# Side-chain replacements in a minibinder against a Chitinophaga repeat protein

The target is a tetratricopeptide repeat protein from Chitinophaga, or possibly one domain of it.

Target sequence: MNTFHQQQQKVDFQINIGSIVLQVHATENVAAMLGKAVRLLHTGHYNEALQLLDKVLLADEEIPNAYYYRALAALEGRRPKATILPTADKACRDLSAAISLESGHAHYFYLLALVKYDFYIMNGFGGNVDEVEQLLRRAASLPLDIAQCEEMLRHTNNPDSPVIDFLRQRL

The site is mostly helical. It combines nonpolar and aromatic residues (Y117, L136, P162, V163, F166) with charged and polar ones (E133, R137, D165, Q169), and a loop adds D160 and S161.

The binder has 72 residues and meets the site through its first helix, where all the replacements below lie.

Starting design: SKEEFEFQKNWFLAQKKAQFYRAVKEIKRRGELYGDSDEEVSELIEEAYEEGQAEVEKFLKELEEAEKAEEQ

The two are predicted to dock like this:
């Protein structure tokens, strides 16, 4: 057996294992970045969470929760009524993207309904109550993740809104 | 349908709950501004609650009648 040939096979094997580890780290890095962004949001570091969520979605544009949390972080822990039109418009686009990717999460619909009601209707930007009601009908037909809804309430400053009172009937 | 009547009920109740909390908040704000006593504020809140309950009772009766008519 040739010792030089065995060393080359050993090096090739280590390179292949390194490629597998790199692939695992790359996948784990995107998921780890999302997890870090959510933790930043939980501690009130909304701008840092937004920056990290932009990086997450640059790396993988088909992550529904990344769109959802980007919309939530954009509100900066305040009720949607307190934001500005460009921010509300972008949050609605992100929530629509999250719903389009995965339409089975009630809290995506509740947050979109809340933005539509609390910002557009309440601030007089020509909001549509029928649109809000349709979102709420869809949300009511879906199973509820209570922890996700309570997270949403904490990070929208627990707004006094009929959308939230409707949601709370299920909490 | 049953699902639609349940939605109409739950959405109406949510709207009335939100309306009541807004009324309470405004009653308290005005009481602080005009120096109302705690008793005066409490009486106004009770009146708002009773008015909301009357509206809820009327709506639920009308909704129940509409549900029965659809079942026919």
């Amino acid at each position: 057996m040739n010792t030089f040939h065995q060393q080359q096979q050993k090096v090739d094997f280590q390179i292949n294992i390194g490629s597998i580890v790199l692939q695992v780290h790359a996948t784990e890095n995107v998921a780890a970045m999302l997890g870090k962004a959510v933790r930043l949001l939980h501690t009130g570091h909304y701008n840092e969470a937004l920056q990290l969520l932009d990086k997450v979605l640059l790396a993988d544009e088909e992550i529904p929760n990344a769109y959802y949390y980007r919309a939530l972080a954009a509100l900066e822990g305040r009720r949607p009524k307190a934001t500005i039109l460009p921010t509300a418009d972008k949050a609605c686009r992100d929530l629509s993207a999250a719903i389009s990717l995965e339409s089975g999460h009630a809290h995506y619909f509740y947050l979109l309904a809340l933005v539509k009601y609390d910002f557009y209707i309440m601030n007089g930007f020509g909001g549509n109550v029928d649109e809000v009601e349709q979102l709420l009908r869809r949300a009511a037909s879906l199973p509820l993740d209570i922890a996700q809804c309570e997270e949403m309430l904490r990070h929208t400053n627990n707004p006094d809104s009929p959308v939230i009172d409707f949601l709370r009937q299920r909490l | 349908s049953k699902e639609e009547f349940e939605f109409q009920k739950n959405w109406f109740l949510a709207q009335k709950k939100a309306q009541f909390y807004r009324a309470v908040k405004e009653i308290k704000r005005r009481g602080e501004l005009y120096g109302d006593s705690d008793e005066e504020v409490s009486e106004l809140i009770e009146e708002a609650y009773e008015e909301g309950q009357a509206e809820v009772e009327k709506f639920l009766k009308e909704l129940e009648e509409a549900e029965k008519a659809e079942e026919q």

Structures and binding effects alike come from computation, not measurement, and may be mistaken. Each step alters the current lead, the best design so far, and is compared with it.

## Step 1: Y21T

What happens when threonine replaces the binder's Y21?

Predicted affinity is higher, and Y21T is carried forward. The tyrosine only grazes the target's D165, whereas threonine rests against D160 in the target's loop. A short polar side chain may fit this acidic edge better than a large ring.

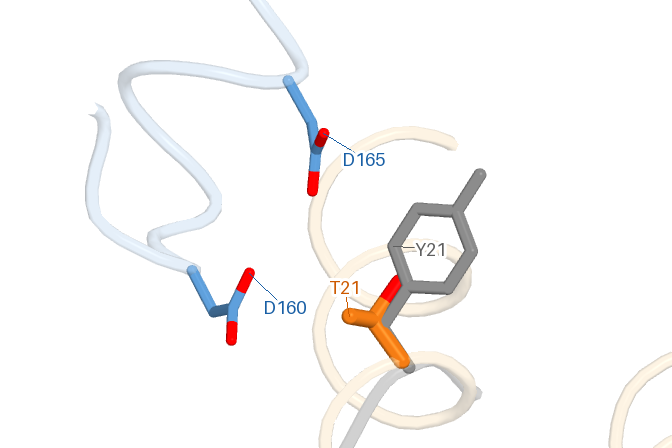
Y21T, with the old side chain in gray, the new one in orange and target residues D160 and D165 in blue. The close-ups each come from a single predicted structure, whose polar contacts are dashed; the text follows the consensus of the predictions, so the two can differ.

## Step 2: F7A

How does the design fare with alanine in place of F7?

Its predicted affinity is far lower, so F7 stays. The ring lies against the target's E133, L136, R137 and F166, and without it the binder cannot be placed reliably. A methyl group probably leaves too much of this surface uncovered.

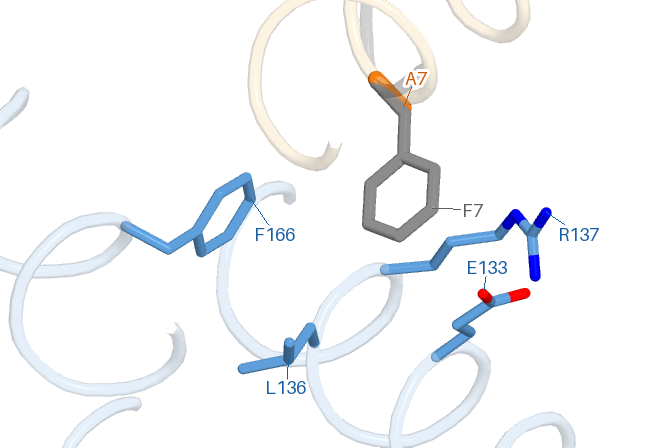
F7A laid onto the earlier pose, with target residues E133, L136, R137 and F166.

## Step 3: E4W

What does exchanging the binder's E4 for tryptophan do?

It gives much lower predicted affinity and is dropped. Glutamate forms a salt bridge with the target's R137, while the variant has no dependable binding pose. Either the lost charge or the added bulk could be responsible.

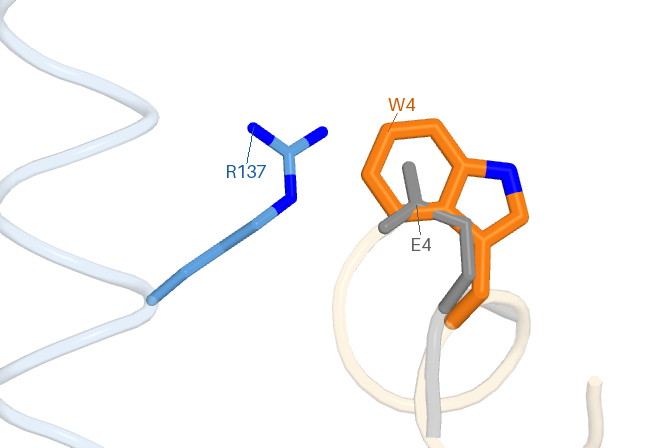
E4W overlaid on the earlier pose, beside the target's R137.

## Step 4: A14S

Serine adds a hydroxyl to the binder's A14. What is the effect?

Predicted affinity is far lower, and alanine is retained. A14 sits against the target's D165 and F166. Serine keeps those contacts, touches the target's P162 and hydrogen bonds to its backbone, so the contacts alone do not explain the loss. Perhaps taking a hydroxyl out of water costs more here than the bond repays.

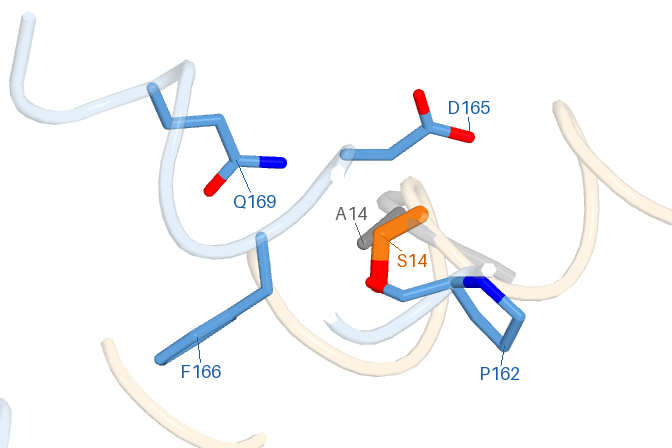
A14S among target residues P162, D165, F166 and Q169.

## Step 5: L13K and K17S

What follows when the binder takes lysine at 13 and serine at 17 together?

The pair has higher predicted affinity, and both replacements join Y21T in the current lead. Position 13 only brushes the target's Q169, before and after. Serine 17 preserves lysine's contact with the target's D165 and adds a hydrogen bond to it. A hydroxyl suits a carboxylate, making this a plausible source of the gain, but neither replacement is tested alone.

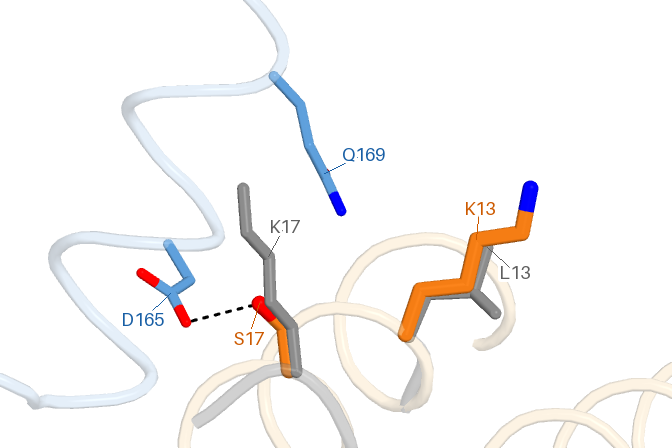
L13K and K17S with target residues D165 and Q169.

## Step 6: E4Y

How does tyrosine compare with glutamate at binder position 4?

With tyrosine, predicted affinity is much lower, and E4 remains. The variant's placement on the target is uncertain. Although tyrosine can hydrogen bond, it is neutral and cannot reproduce the salt bridge to the target's R137.

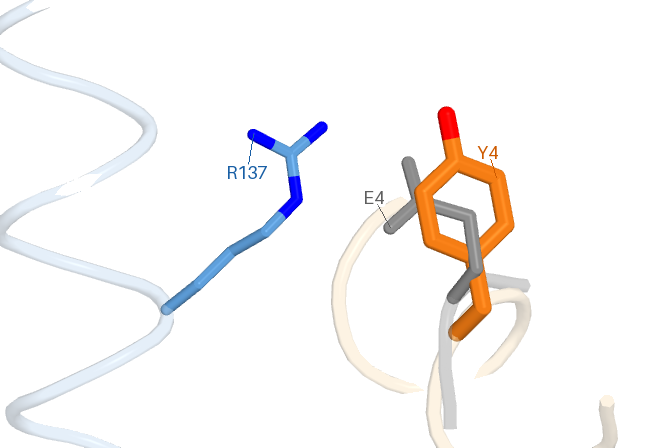
E4Y laid onto the earlier pose, near the target's R137.

## Step 7: A18K

Suppose the binder's A18 becomes lysine. Which way does the prediction go?

Predicted affinity ends up far lower, leaving the current lead unchanged. A18 nestles against the target's S161 and P162, and its backbone hydrogen bonds to D165. Lysine yields no trustworthy pose. Despite the acidic residues nearby, there may be too little room for so long a side chain.

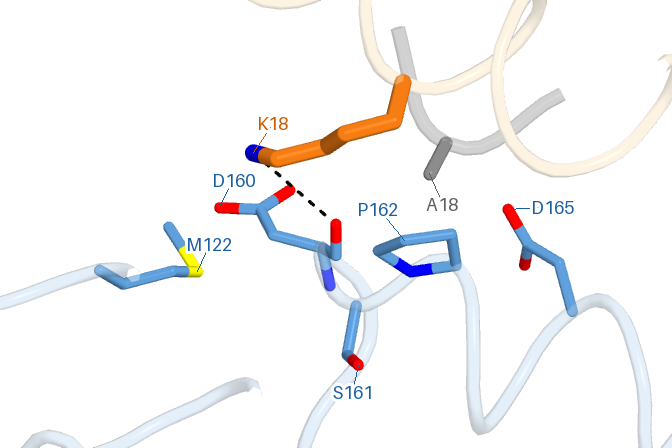
A18K with target residues M122, D160, S161, P162 and D165.

## Step 8: E4H

What comes of putting histidine at binder position 4?

Much lower predicted affinity rules it out. No reliable arrangement takes the place of the one pairing E4 with the target's R137. Histidine is polar, but it offers arginine no negative charge, which is the likely problem.

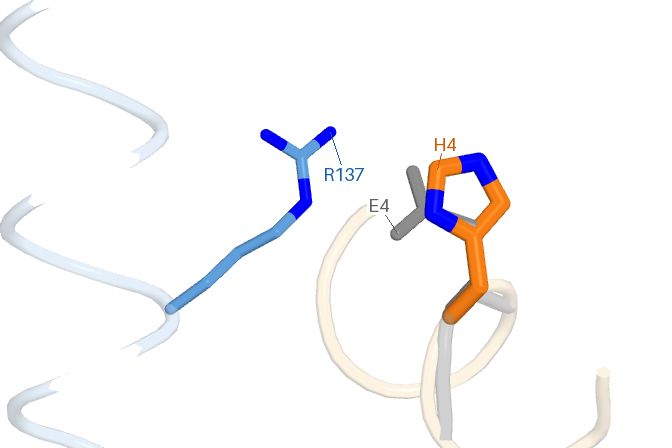
E4H superimposed on the earlier pose, with the target's R137.

## Step 9: N10G and A14V

How does the binder respond to glycine at 10 combined with valine at 14?

Predicted affinity is far lower, and neither is kept. N10 lies against the target's F166 and Q169, with a backbone hydrogen bond to Q169, while glycine merely skims F166. Valine keeps position 14 on F166 but trades the target's D165 for Y117, P162 and V163.

The whole binder shifts. Its W11 gains contact with the target's V129 and V132 but loses Y117, P162 and the hydrogen bond to E133, while its S17 gains a hydrogen bond to Y117. The new contacts apparently do not make up for the old. Glycine's flexibility, valine's branching or both could be at fault.

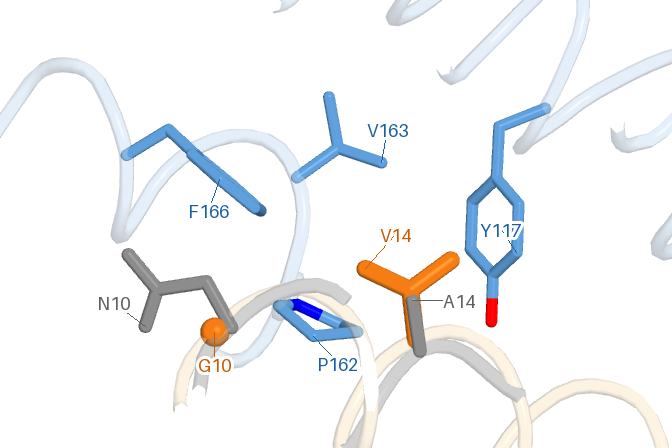
N10G and A14V, with the old binder laid onto the new pose, and target residues Y117, P162, V163 and F166.

## Step 10: F7W

What if the binder's F7 grows into tryptophan?

The larger ring brings much lower predicted affinity, so phenylalanine stays. Tryptophan still meets the target's E133, R137 and F166 but misses L136, and the binder's W11 loses touch with the target's Y117. This suggests that the indole fits less snugly and disturbs its neighbour along the helix.

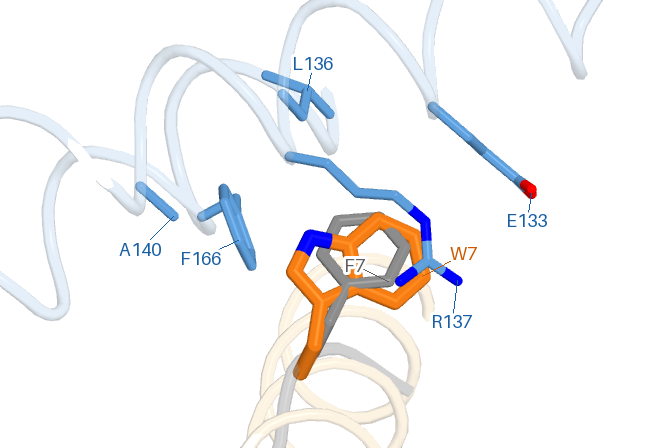
F7W with target residues E133, L136, R137, A140 and F166.

## Step 11: N10Y and A14Y

What do tyrosines at both binder positions 10 and 14 do?

Together they make predicted affinity far lower and are discarded. N10 and A14 lie against the target helix carrying D165, F166 and Q169, and the variant cannot be positioned there with confidence. Crowding is a reasonable guess, though this step cannot separate the two replacements.

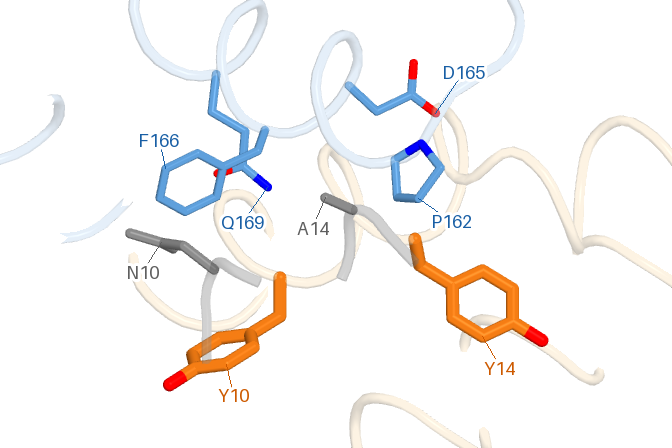
N10Y and A14Y laid onto the earlier pose, with target residues P162, D165, F166 and Q169.

## Step 12: W11R

How does arginine perform in place of the binder's W11?

Predicted affinity is much lower, and W11 is kept. Tryptophan spreads across the target's Y117, E133, L136, P162, V163 and F166, also hydrogen bonding to E133. Arginine could in principle pair with that glutamate, but no credible pose emerges. A flexible, charged chain is probably a poor substitute for a broad ring on this largely nonpolar patch.

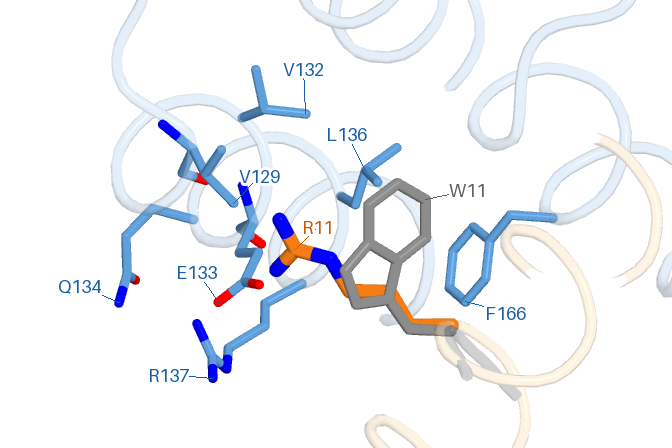
W11R overlaid on the earlier pose, with target residues including E133, L136, R137 and F166.

## Step 13: S17R and K25D

Where do arginine at 17 and aspartate at 25 leave the binder?

They leave it with lower predicted affinity, and the current lead stands. Arginine stays against the target's D165, exchanging serine's hydrogen bond for a salt bridge. Meanwhile, K25's salt bridge with the target's D160 gives way to negative charges sitting close together, and the binder's W11 loses contact with the target's Y117. Repulsion may outweigh the new pairing, but the individual effects are unknown.

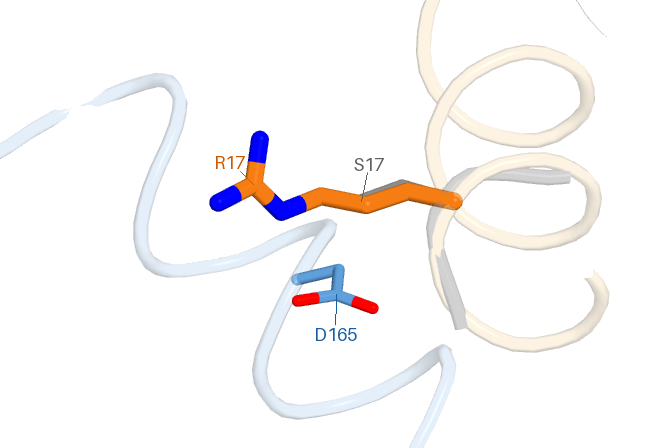
S17R beside the target's D165.

## Step 14: N10Y

What does tyrosine at binder position 10 do by itself?

Predicted affinity is far lower, so asparagine remains. N10 fits against the target's F166 and Q169, whereas the variant has no well-defined pose, possibly because the ring is too large. N10Y is thus enough for a loss like that in step 11, and the effect of A14Y alone stays open.

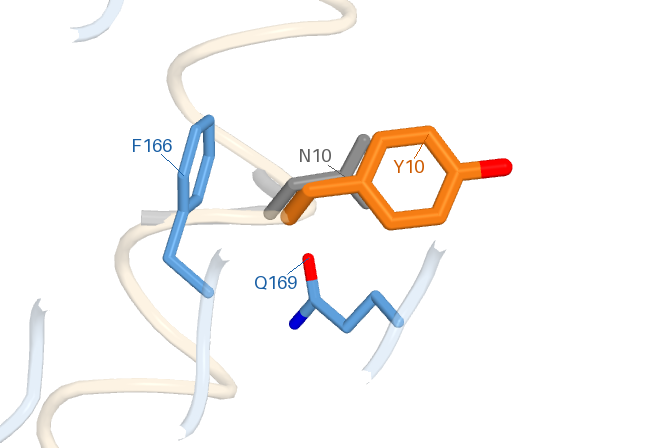
N10Y laid onto the earlier pose, with target residues F166 and Q169.

## Step 15: E4G

What results from swapping the binder's E4 for glycine?

This variant has much lower predicted affinity and is set aside. Glycine has no side chain to offer the target's R137, and the binder's position becomes uncertain. Bulk cannot explain this case. What glycine, histidine, tyrosine and tryptophan all lack is negative charge, which points to the salt bridge.

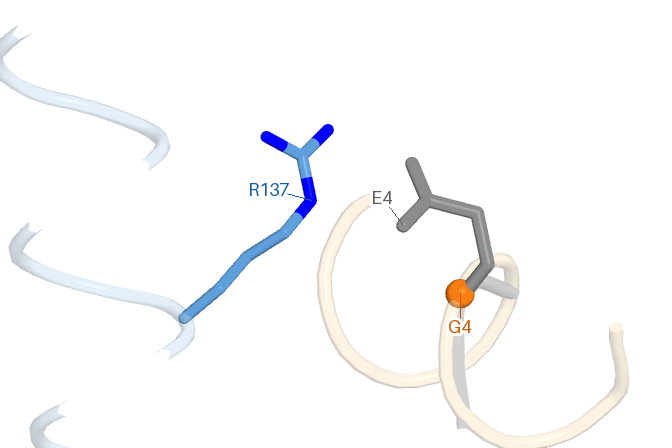
E4G superimposed on the earlier pose, next to the target's R137.

## Step 16: F7L and N10Q

How do leucine at 7 and glutamine at 10 affect the binder?

Predicted affinity is far lower, and neither is adopted. In the current lead, F7 and N10 both touch the target's F166, with F7 extending to E133, L136 and R137, and N10 to Q169. The variant cannot be placed reliably, even though each replacement preserves the general chemistry. Shape and length seem to matter at one position or both.

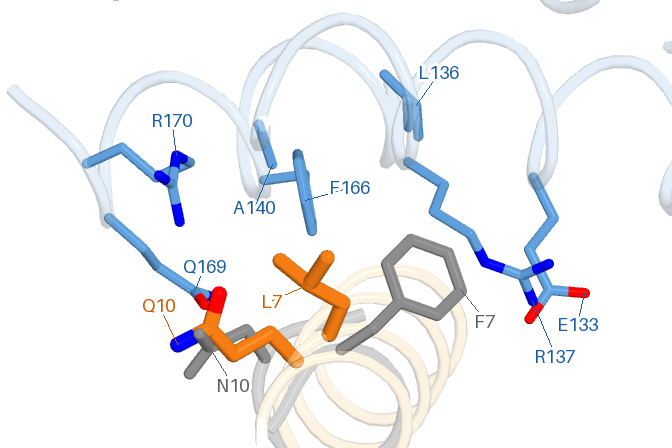
F7L and N10Q with target residues including L136, R137, F166 and Q169.

## The resulting design

The best design overall comes from step 5 and carries L13K, K17S and Y21T. Its predicted affinity is far higher than the starting design's, and its interface is modelled with confidence.

Final sequence: SKEEFEFQKNWFKAQKSAQFTRAVKEIKRRGELYGDSDEEVSELIEEAYEEGQAEVEKFLKELEEAEKAEEQ

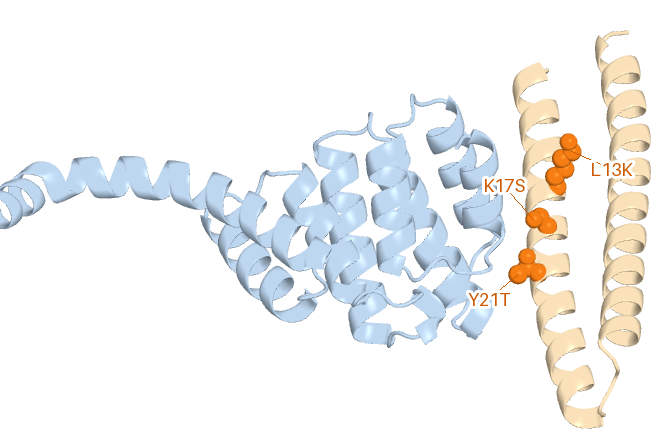
The whole final complex, with the target in pale blue, the binder in pale orange and side chains that differ from the start as orange spheres.

## What this target wants from a binder

The predictions favor a helix with phenylalanine at 7 and tryptophan at 11 covering the target's L136 and F166, the tryptophan also hydrogen bonding to E133. They favor compact residues further along that face: asparagine at 10 by the target's Q169, alanine at 14 against D165 and F166, and alanine at 18 against S161 and P162.

Around this core, the preferred side chains complement the target's charges. Glutamate at 4 pairs with the target's R137, and lysine at 25 with D160, which the binder's T21 and R22 also touch. Serine at 17 hydrogen bonds to the target's D165, though the evidence for 17 and 25 comes only from paired replacements.

The predictions argue against removing the negative charge at 4, resizing the ring at 7, putting arginine at 11, or adding bulk at 10 or 18. Even a hydroxyl is disfavored at 14, and an acid facing the target's D160 is probably best avoided.